Fitting an antibody to a DUF427 protein

How does an antibody grip a surface where greasy side chains lie among charges of both signs? This site on a DUF427 domain-containing protein from Actinomycetes mixes valines and leucines on its strands with acidic and basic neighbours. Covering the nonpolar groups is favourable, but any charge that loses its water along the way needs a new partner.

The target sequence is: MPKAVWNDVVVAESDDIVVLEGNKYFPRASVREDVLRPSEKHTVCLWKGRASYYSLELDGERAENAVVYYPEPKPDARTIADRVYFTRDIKILD

The starting antibody Fv is: VH: QVQLVQSGAEVKKPGASVKVSCKASGYTFTDDLMHWVRQAPGQGLEWMGYINFDNGKAKYNEKFKGKATMTSDTSASTAYMELSSLRSDDTAVYYCARSNEPGSFFAYWGQGTTVTVSS VL: DIVMTQSPSTLSASVGDRVTITCKASQSISSFLAWYQQKPGKAPKLLISDASTLQSGVPSRFSGSGSGTEFTLTISSLQPDDFATYFCQQAYSRSRTFGQGTKLEIK

Predicted starting complex, target first:
Amino acid sequence: MPKAVWNDVVVAESDDIVVLEGNKYFPRASVREDVLRPSEKHTVCLWKGRASYYSLELDGERAENAVVYYPEPKPDARTIADRVYFTRDIKILD
Amino acid sequence: QVQLVQSGAEVKKPGASVKVSCKASGYTFTDDLMHWVRQAPGQGLEWMGYINFDNGKAKYNEKFKGKATMTSDTSASTAYMELSSLRSDDTAVYYCARSNEPGSFFAYWGQGTTVTVSS
Amino acid sequence: DIVMTQSPSTLSASVGDRVTITCKASQSISSFLAWYQQKPGKAPKLLISDASTLQSGVPSRFSGSGSGTEFTLTISSLQPDDFATYFCQQAYSRSRTFGQGTKLEIK
Repeated sequence: MPKAVWNDVVVAESDDIVVLEGNKYFPRASVREDVLRPSEKHTVCLWKGRASYYSLELDGERAENAVVYYPEPKPDARTIADRVYFTRDIKILD
Repeated sequence: QVQLVQSGAEVKKPGASVKVSCKASGYTFTDDLMHWVRQAPGQGLEWMGYINFDNGKAKYNEKFKGKATMTSDTSASTAYMELSSLRSDDTAVYYCARSNEPGSFFAYWGQGTTVTVSS
Repeated sequence: DIVMTQSPSTLSASVGDRVTITCKASQSISSFLAWYQQKPGKAPKLLISDASTLQSGVPSRFSGSGSGTEFTLTISSLQPDDFATYFCQQAYSRSRTFGQGTKLEIK
């Protein structure tokens, strides 16, 4: 079962993964709520739409803007709706 | 045939320091962390922290900050833990331990190093 | 820290008995729990990971169950090799914590 590991703990775990542009998208519901922190960062992809971010925080450690999602994906990216992917030093295990 | 081999038993006086080593051998581990766990005589297990072989950074259980210093020599596949200002209640068996993947449980343990602090 | 509380602290049983050891977490830890066996003078041995996954080489008489805050280790028919101390341990937090241990003694 695919897992996202950060700060030596599993932060998401699911068999329901969508791969788009090499990024592994986990269901949003599979992510531990207690490690998520809101972020005001946004970026724009012309074909996927506007990306939003979360930061991760646990045990005094923080990974800024390490979680990426598209709250309103454009039609060609609808498969990543309600999903997130992880960046930075988050390890993805298969 | 993964092995963690620790340095031998130590007897110290109060106020001294001790440095315990743990050498890893066998397969290349996918987890970069070496954990340290202590067990006082007749007692349970306490996680002390870890050292990351990849970046050289340690993370400590708050209880052991200032008592323990964890370091590594990645080229020698060896982790070290130094205990300073020893007291009689530092008498324990000290284990190194590793998981087989990040975020997992301790599948590999050293044989333990007994540190005895006698007043 | 997440406090792990085991019960009982000591258990006396005979060869062939079915025994159950319980571990309670001070908060939900999902299924991020392991069970270890430790014999005198030896390092702990991982028996069960992720609450219920039996480790390679561990006899099938060992089983684990539970999620959230309550977990059990069951030995279906005790063998002489099973008299040892058992610990649970959570990995929900970076600061791993262990239960205080359950000593399983021959009756």

Every structure and outcome here is a computational prediction, untested by experiment. Antibody residues carry HC for the heavy chain or LC for the light chain, and unmarked residues belong to the target. Numbering runs sequentially along each chain, following no antibody scheme.

At the start, the target's loop residue Asp8 is surrounded by HC Leu33, HC Tyr50, HC Gly103 and LC Arg96. Nearby, HC Pro102 and LC Phe32 rest on the strands. Each variant is made from the best design so far, the incumbent, and judged against it.

How does the HC Ser99→Arg + HC Pro102→Asp variant bind compared with the incumbent? Far more weakly, the prediction says. HC Ser99 has no steady contact to lose, but HC Pro102 lies against Val5, Lys91 and Leu93. A charge may be costly on that largely nonpolar patch, though the variant has no reliable pose and neither swap can be blamed alone.

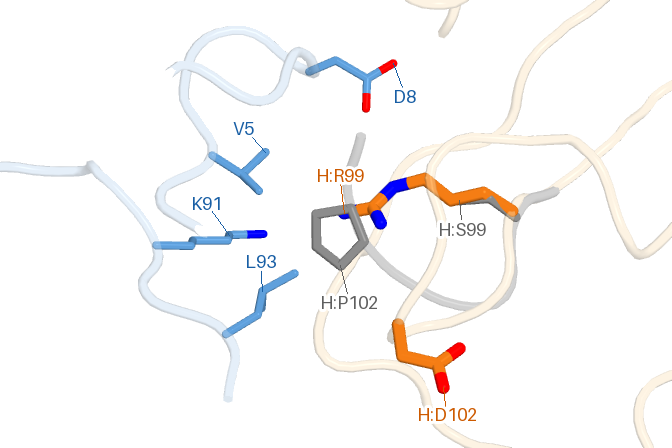
HC Ser99→Arg + HC Pro102→Asp is laid onto the earlier pose, with old side chains gray, new ones orange, and target Val5, Asp8, Lys91 and Leu93 blue. Dashes in these pictures mark polar contacts in a single prediction; the discussion ignores those that don't recur across predictions.

Would LC Phe32→Tyr be worth keeping? No, predicted binding declines steeply. The original ring sits against Val10, and with a hydroxyl added the antibody can no longer be placed with confidence. Perhaps this spot has no room or no partner for a polar tip.

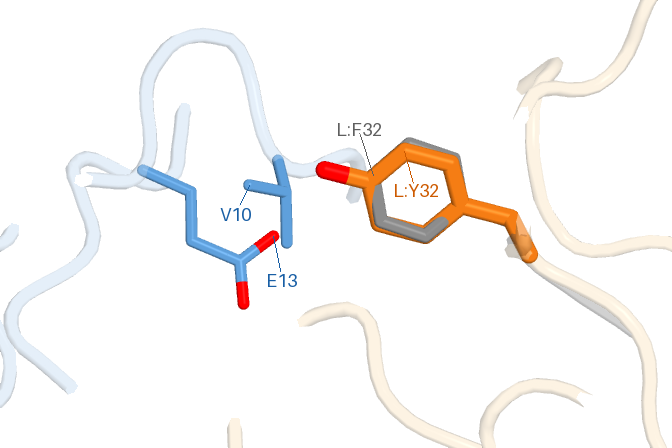
LC Phe32→Tyr is overlaid on the earlier pose beside target Val10 and Glu13.

In which direction does LC Tyr92→His push binding? Sharply downward, as modelled. LC Tyr92 leans on Arg32 and hydrogen-bonds to it through the backbone. Histidine's smaller ring may support the arginine less well, but no dependable pose is available to confirm that.

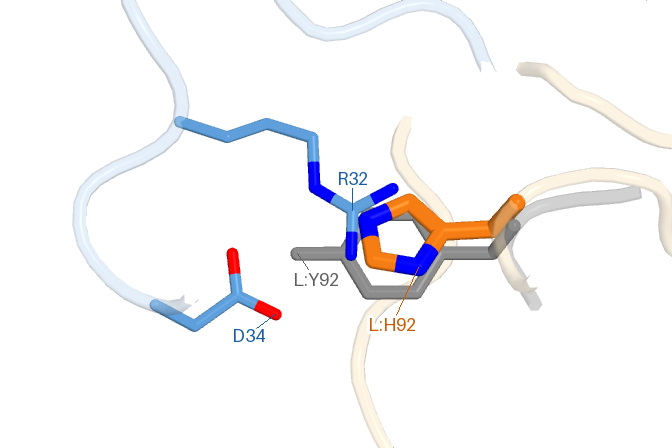
LC Tyr92→His is overlaid on the earlier pose beside target Arg32 and Asp34.

How does binding shift, if at all, with HC Pro102→Leu + LC Phe32→Asn? It is predicted to shift far downward, leaving the pose uncertain. Leucine gives up the rigidity of the proline that meets Val5, Lys91 and Leu93, while asparagine replaces the ring on Val10 with a polar amide. Either could be responsible.

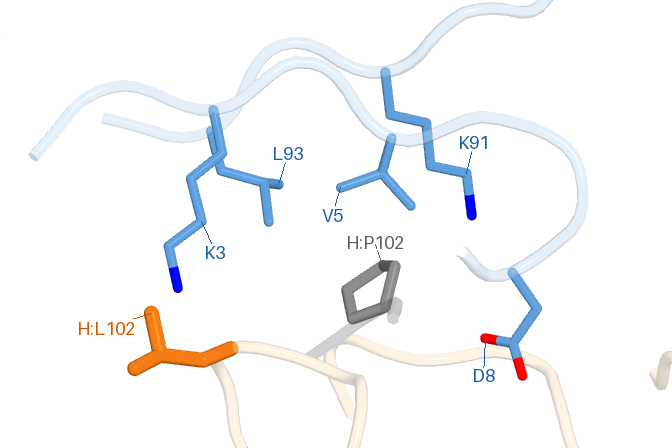
HC Pro102→Leu is set on the earlier pose among target Lys3, Val5, Asp8, Lys91 and Leu93.

What is the effect of LC Ser30→Arg? Neutral, by prediction. The serine makes no lasting contact, and the arginine only grazes Arg32, a like charge. HC Pro102 also slips off Lys91. The starting design remains the incumbent.

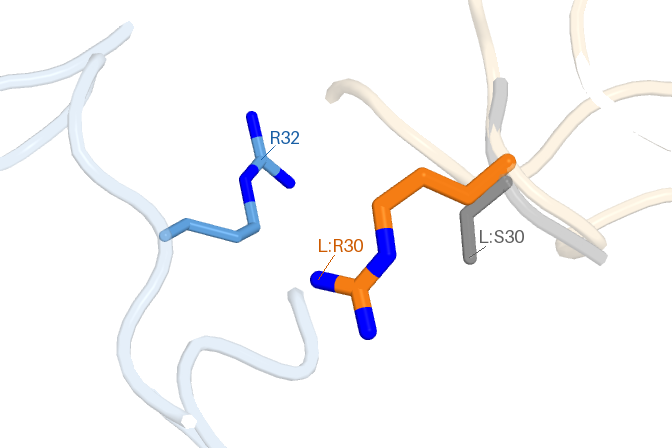
LC Ser30→Arg is shown with target Arg32.

How does HC Ala107→Gly + LC Phe32→Tyr compare with the incumbent? It is expected to bind much more weakly, and no convincing pose emerges. HC Ala107 has no steady hold on the target, and glycine there evidently fails to rescue the tyrosine swap beside Val10.

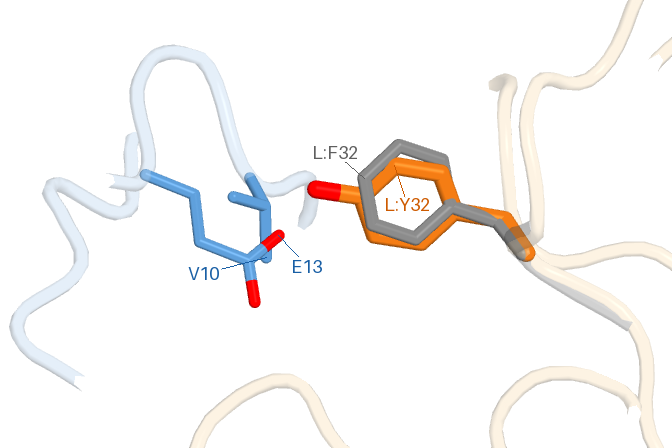
LC Phe32→Tyr from this pair is set on the earlier pose near target Val10 and Glu13.

Is HC Leu33→Asn + HC Gly103→Arg + LC Phe32→Tyr worth adopting? No, computed binding falls heavily, with no trustworthy pose. In the incumbent, HC Leu33 touches Asp8 and the backbone of HC Gly103 hydrogen-bonds to it. Since the tyrosine is damaging by itself, we learn little about the heavy-chain swaps.

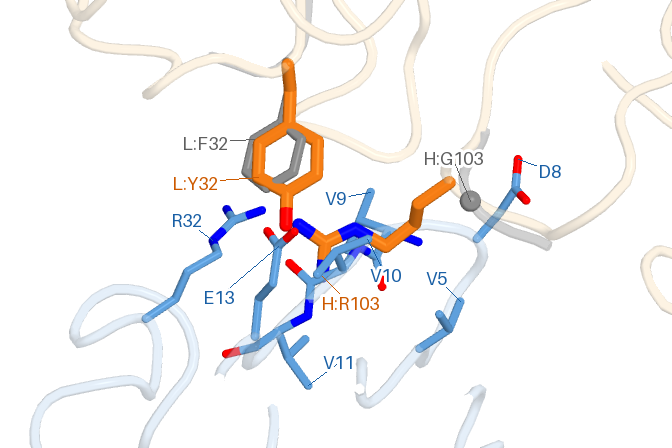
HC Gly103→Arg + LC Phe32→Tyr is laid onto the earlier pose near target residues including Val5, Asp8, Val10 and Glu13.

Which way does HC Ser99→Arg + HC Glu101→Asp + HC Ser104→Val move binding? Upward in the prediction, and this variant becomes the incumbent. Neither serine has a steady contact, whereas HC Arg99 forms a salt bridge with Asp8 and lies against Leu93, and HC Val104 nestles against Val5, Asp8 and Val10. Shortening HC Glu101 sacrifices its salt bridge to Lys3 and most of its contact with Leu93.

The pose shifts as well. HC His35 gains a hydrogen bond to Asp8, the like charge of HC Asp31 is no longer close to that acid, and HC Lys59 loses its salt bridge to Glu61. Pairing the acid while covering the valines plausibly explains the gain, but no single swap can claim it.

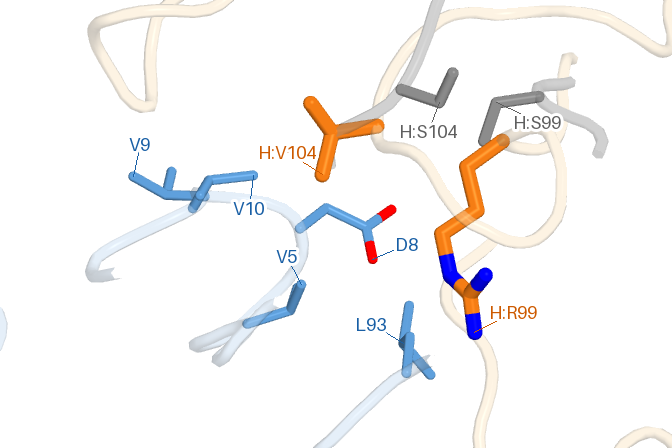
HC Ser99→Arg + HC Ser104→Val is shown with target Val5, Asp8, Val9, Val10 and Leu93.

Does binding shift with HC Leu33→Tyr + LC Tyr92→Trp + LC Arg96→Asn? It shifts far downward, as computed. HC Leu33 touches Asn7 and Asp8, LC Tyr92 meets Arg32, and LC Arg96 hydrogen-bonds to the backbone of Asp8. Bulkier residues may crowd the site and asparagine may fall short, but the pose is too uncertain to tell.

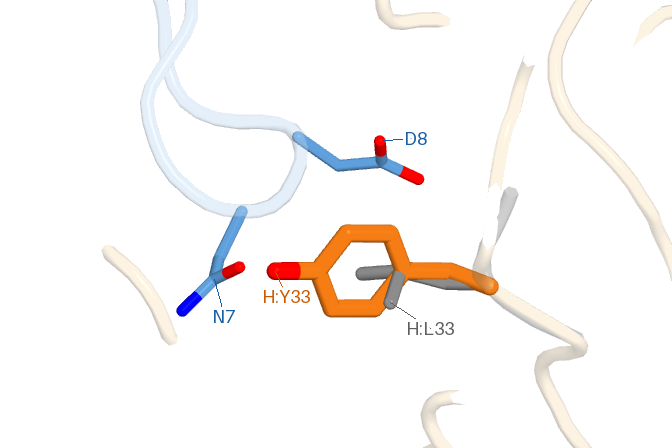
HC Leu33→Tyr is overlaid on the earlier pose beside target Asn7 and Asp8.

What is the effect of LC Tyr92→Thr + LC Arg96→Leu? Strongly negative, by prediction, with no reliable placement. Threonine removes the ring against Arg32, and leucine's side chain cannot hydrogen-bond to the backbone of Asp8. Either loss could matter.

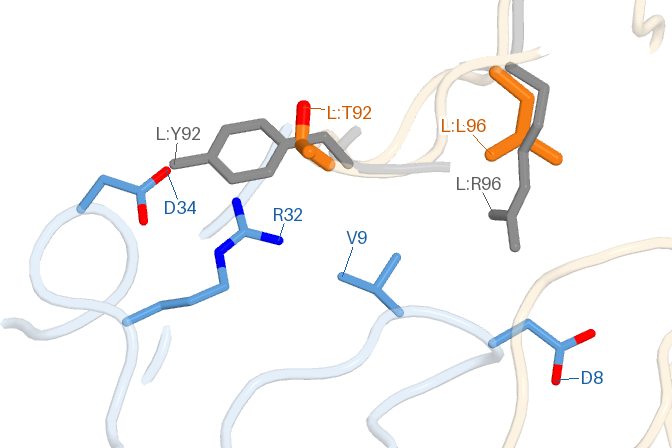
LC Tyr92→Thr + LC Arg96→Leu is set on the earlier pose with target Asp8, Val9, Arg32 and Asp34.

How does HC Arg99→Ala + HC Val104→Gly + LC Phe32→Leu bind relative to the incumbent? Its modelled binding is far weaker. LC Leu32 still reaches Val10, but the trimmed heavy-chain residues lose the salt bridge to Asp8 and the cover over Val5 and Val10. The pose moves, HC His35 lets go of Asp8, and HC Asp31 approaches that acid again. This points to the heavy-chain swaps without isolating them.

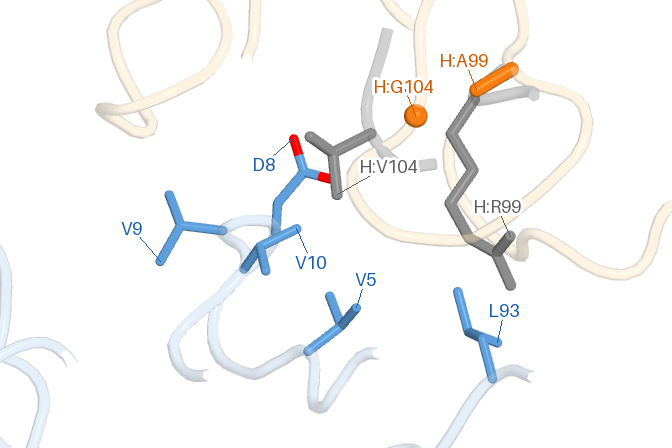
HC Arg99→Ala + HC Val104→Gly appears with target Val5, Asp8, Val9, Val10 and Leu93.

Would LC Phe32→Tyr be worth keeping on the present incumbent? No, predicted binding drops severely, and the pose is again unresolved. The remodelled heavy-chain loop does not make the hydroxyl acceptable, which suggests a local problem near Val10.

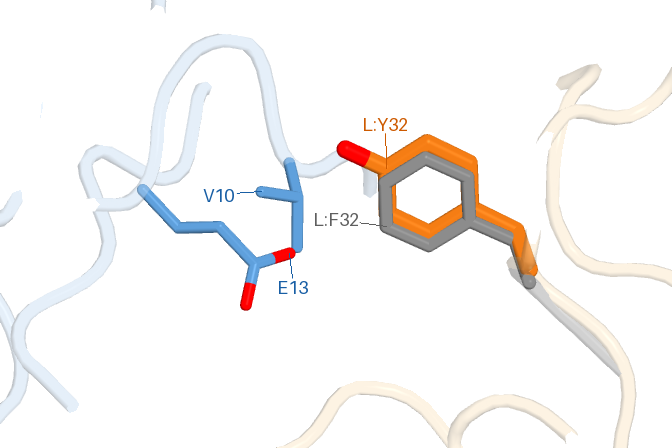
LC Phe32→Tyr is shown with target Val10 and Glu13.

In which direction does HC Pro102→Asp push binding? Upward, as modelled, and the swap is carried forward. The proline, by now resting on Leu93 and Asp94, gives way to a residue whose backbone hydrogen-bonds to Lys3. That bond may outweigh a new close approach between the like charges of HC Asp32 and Asp8.

Recall that this swap fares badly with only HC Ser99→Arg for company. The difference now is HC Asp101 and HC Val104, so its value depends on the loop around it.

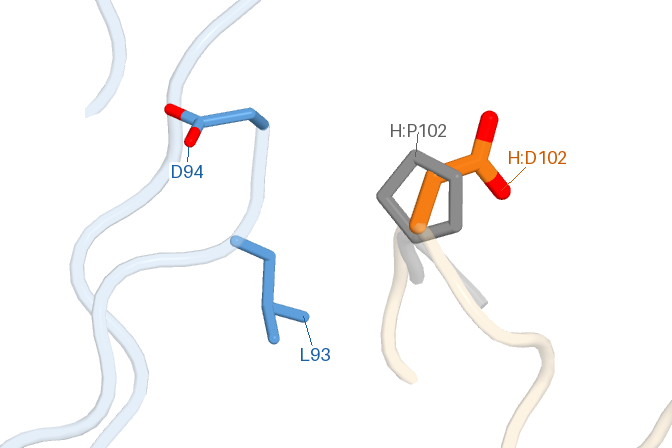
HC Pro102→Asp appears beside target Leu93 and Asp94.

How does binding shift, if at all, with LC Ser31→Lys + LC Arg94→Leu? It shifts upward in the prediction, and both swaps join the incumbent. LC Lys31 makes a salt bridge to Glu13 where serine has no steady partner. LC Leu94 gives up the arginine's salt bridge to Glu61 and hydrogen bonds to the backbone of Trp6 and Asn7. It keeps the backbone bond to Asp59 and the contacts with Val9, Asp59 and Glu61, and adds packing against Asn7 and Leu58.

Meanwhile HC Lys59 regains Glu61, and HC Tyr50 trades its hydrogen bond to that acid for contact with Asn7. The gain could come from charge pairing, nonpolar burial or both.

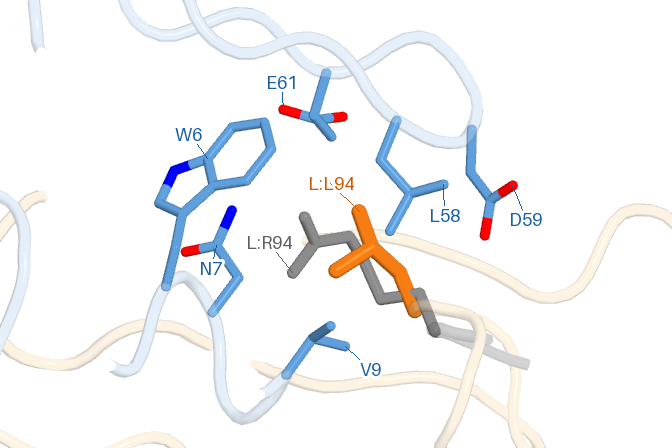
LC Arg94→Leu is shown among target Trp6, Asn7, Val9, Leu58, Asp59 and Glu61.

What does LC Phe32→Val do to binding? The computed effect is negative. Valine is nonpolar but apparently too short, since the contact with Val10 disappears. LC Tyr92 also switches a hydrogen bond from Asp34 to Arg32.

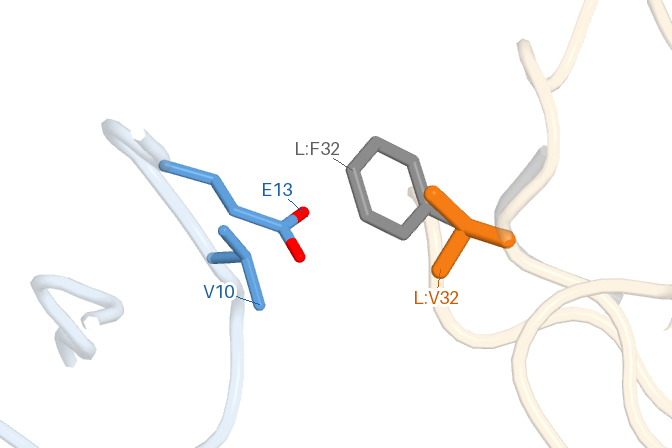
LC Phe32→Val appears beside target Val10 and Glu13.

How does HC Leu33→Glu + HC Val104→Lys + LC Tyr92→Asp compare with the incumbent? It is predicted to bind far more weakly, with no credible pose. Judging from the old contacts, glutamate would sit by Asp8, lysine among Val5, Val9 and Val10, and aspartate near Asp34. Repulsion and a buried charge are both plausible causes.

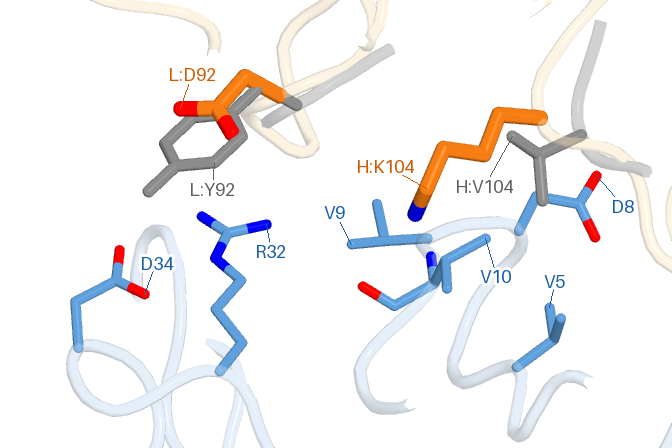
HC Val104→Lys + LC Tyr92→Asp is laid onto the earlier pose with target Val5, Asp8, Val9, Val10, Arg32 and Asp34.

Is HC Lys57→Pro + LC Phe32→Met worth adopting? Not especially; expected binding barely changes, and the incumbent stays. HC Lys57 only brushes Glu61, so proline forfeits little, and LC Tyr92 gains a hydrogen bond to Arg32. Methionine keeps the contact with Val10, suggesting that nonpolar reach matters more here than an aromatic ring.

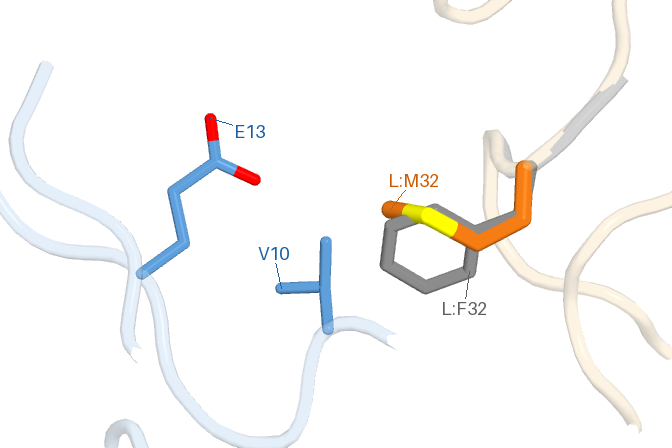
LC Phe32→Met is shown with target Val10 and Glu13.

Which way does LC Leu94→Tyr push binding? Downward, by prediction, so the leucine stays. Tyrosine retains the leucine's contacts and also lies against Trp6, hydrogen-bonding to its backbone. The contacts do not explain this loss, a reminder that touching more of the target need not help.

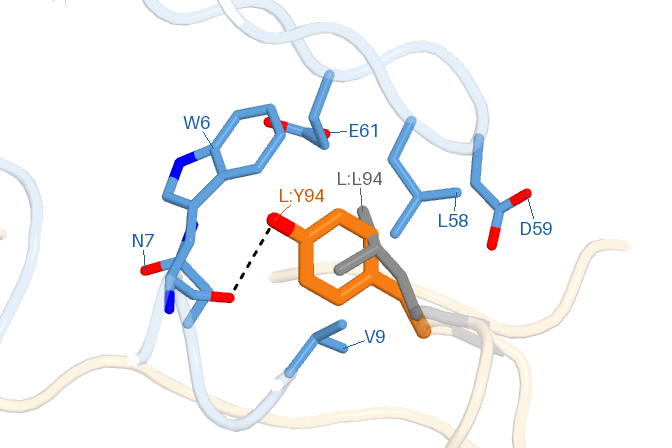
LC Leu94→Tyr appears among target Trp6, Asn7, Val9, Leu58, Asp59 and Glu61.

The best design overall carries HC Ser99→Arg + HC Glu101→Asp + HC Pro102→Asp + HC Ser104→Val + LC Ser31→Lys + LC Arg94→Leu. It is predicted to bind far better than the start, with a confidently modelled interface.

Its sequence is: VH: QVQLVQSGAEVKKPGASVKVSCKASGYTFTDDLMHWVRQAPGQGLEWMGYINFDNGKAKYNEKFKGKATMTSDTSASTAYMELSSLRSDDTAVYYCARRNDDGVFFAYWGQGTTVTVSS VL: DIVMTQSPSTLSASVGDRVTITCKASQSISKFLAWYQQKPGKAPKLLISDASTLQSGVPSRFSGSGSGTEFTLTISSLQPDDFATYFCQQAYSLSRTFGQGTKLEIK

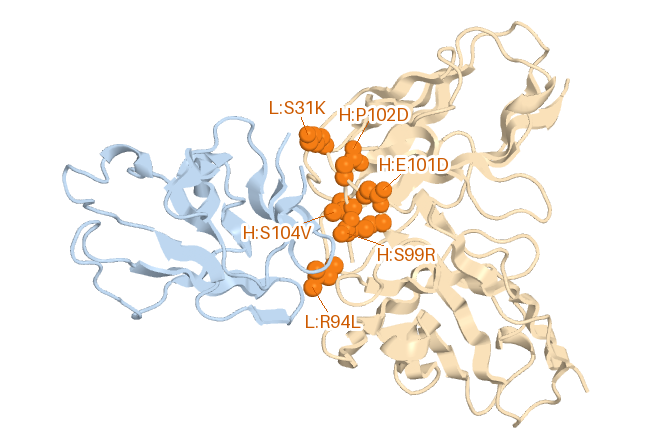
The whole final complex shows the target in pale blue, the antibody in pale orange, and side chains that differ from the start as orange spheres.

So what does this target want? The predictions favour a well-partnered Asp8, with a salt bridge from HC Arg99, hydrogen bonds from HC His35 and LC Arg96, and HC Leu33 alongside. They favour nonpolar cover for the strands: valine at HC 104, leucine rather than tyrosine at LC 94, and phenylalanine or perhaps methionine at LC 32. Around this core, they favour LC Tyr92 against Arg32, lysines at LC 31 and HC 59 facing Glu13 and Glu61, and, within the remodelled loop, HC Asp102 with its backbone bonded to Lys3. Several of these preferences rest on grouped swaps or on contacts alone.

The predictions discourage tyrosine or valine at LC 32 and histidine at LC 92. Less directly, they warn against removing the partners of Asp8, setting acid beside acid, or pressing a charge onto the target's valines.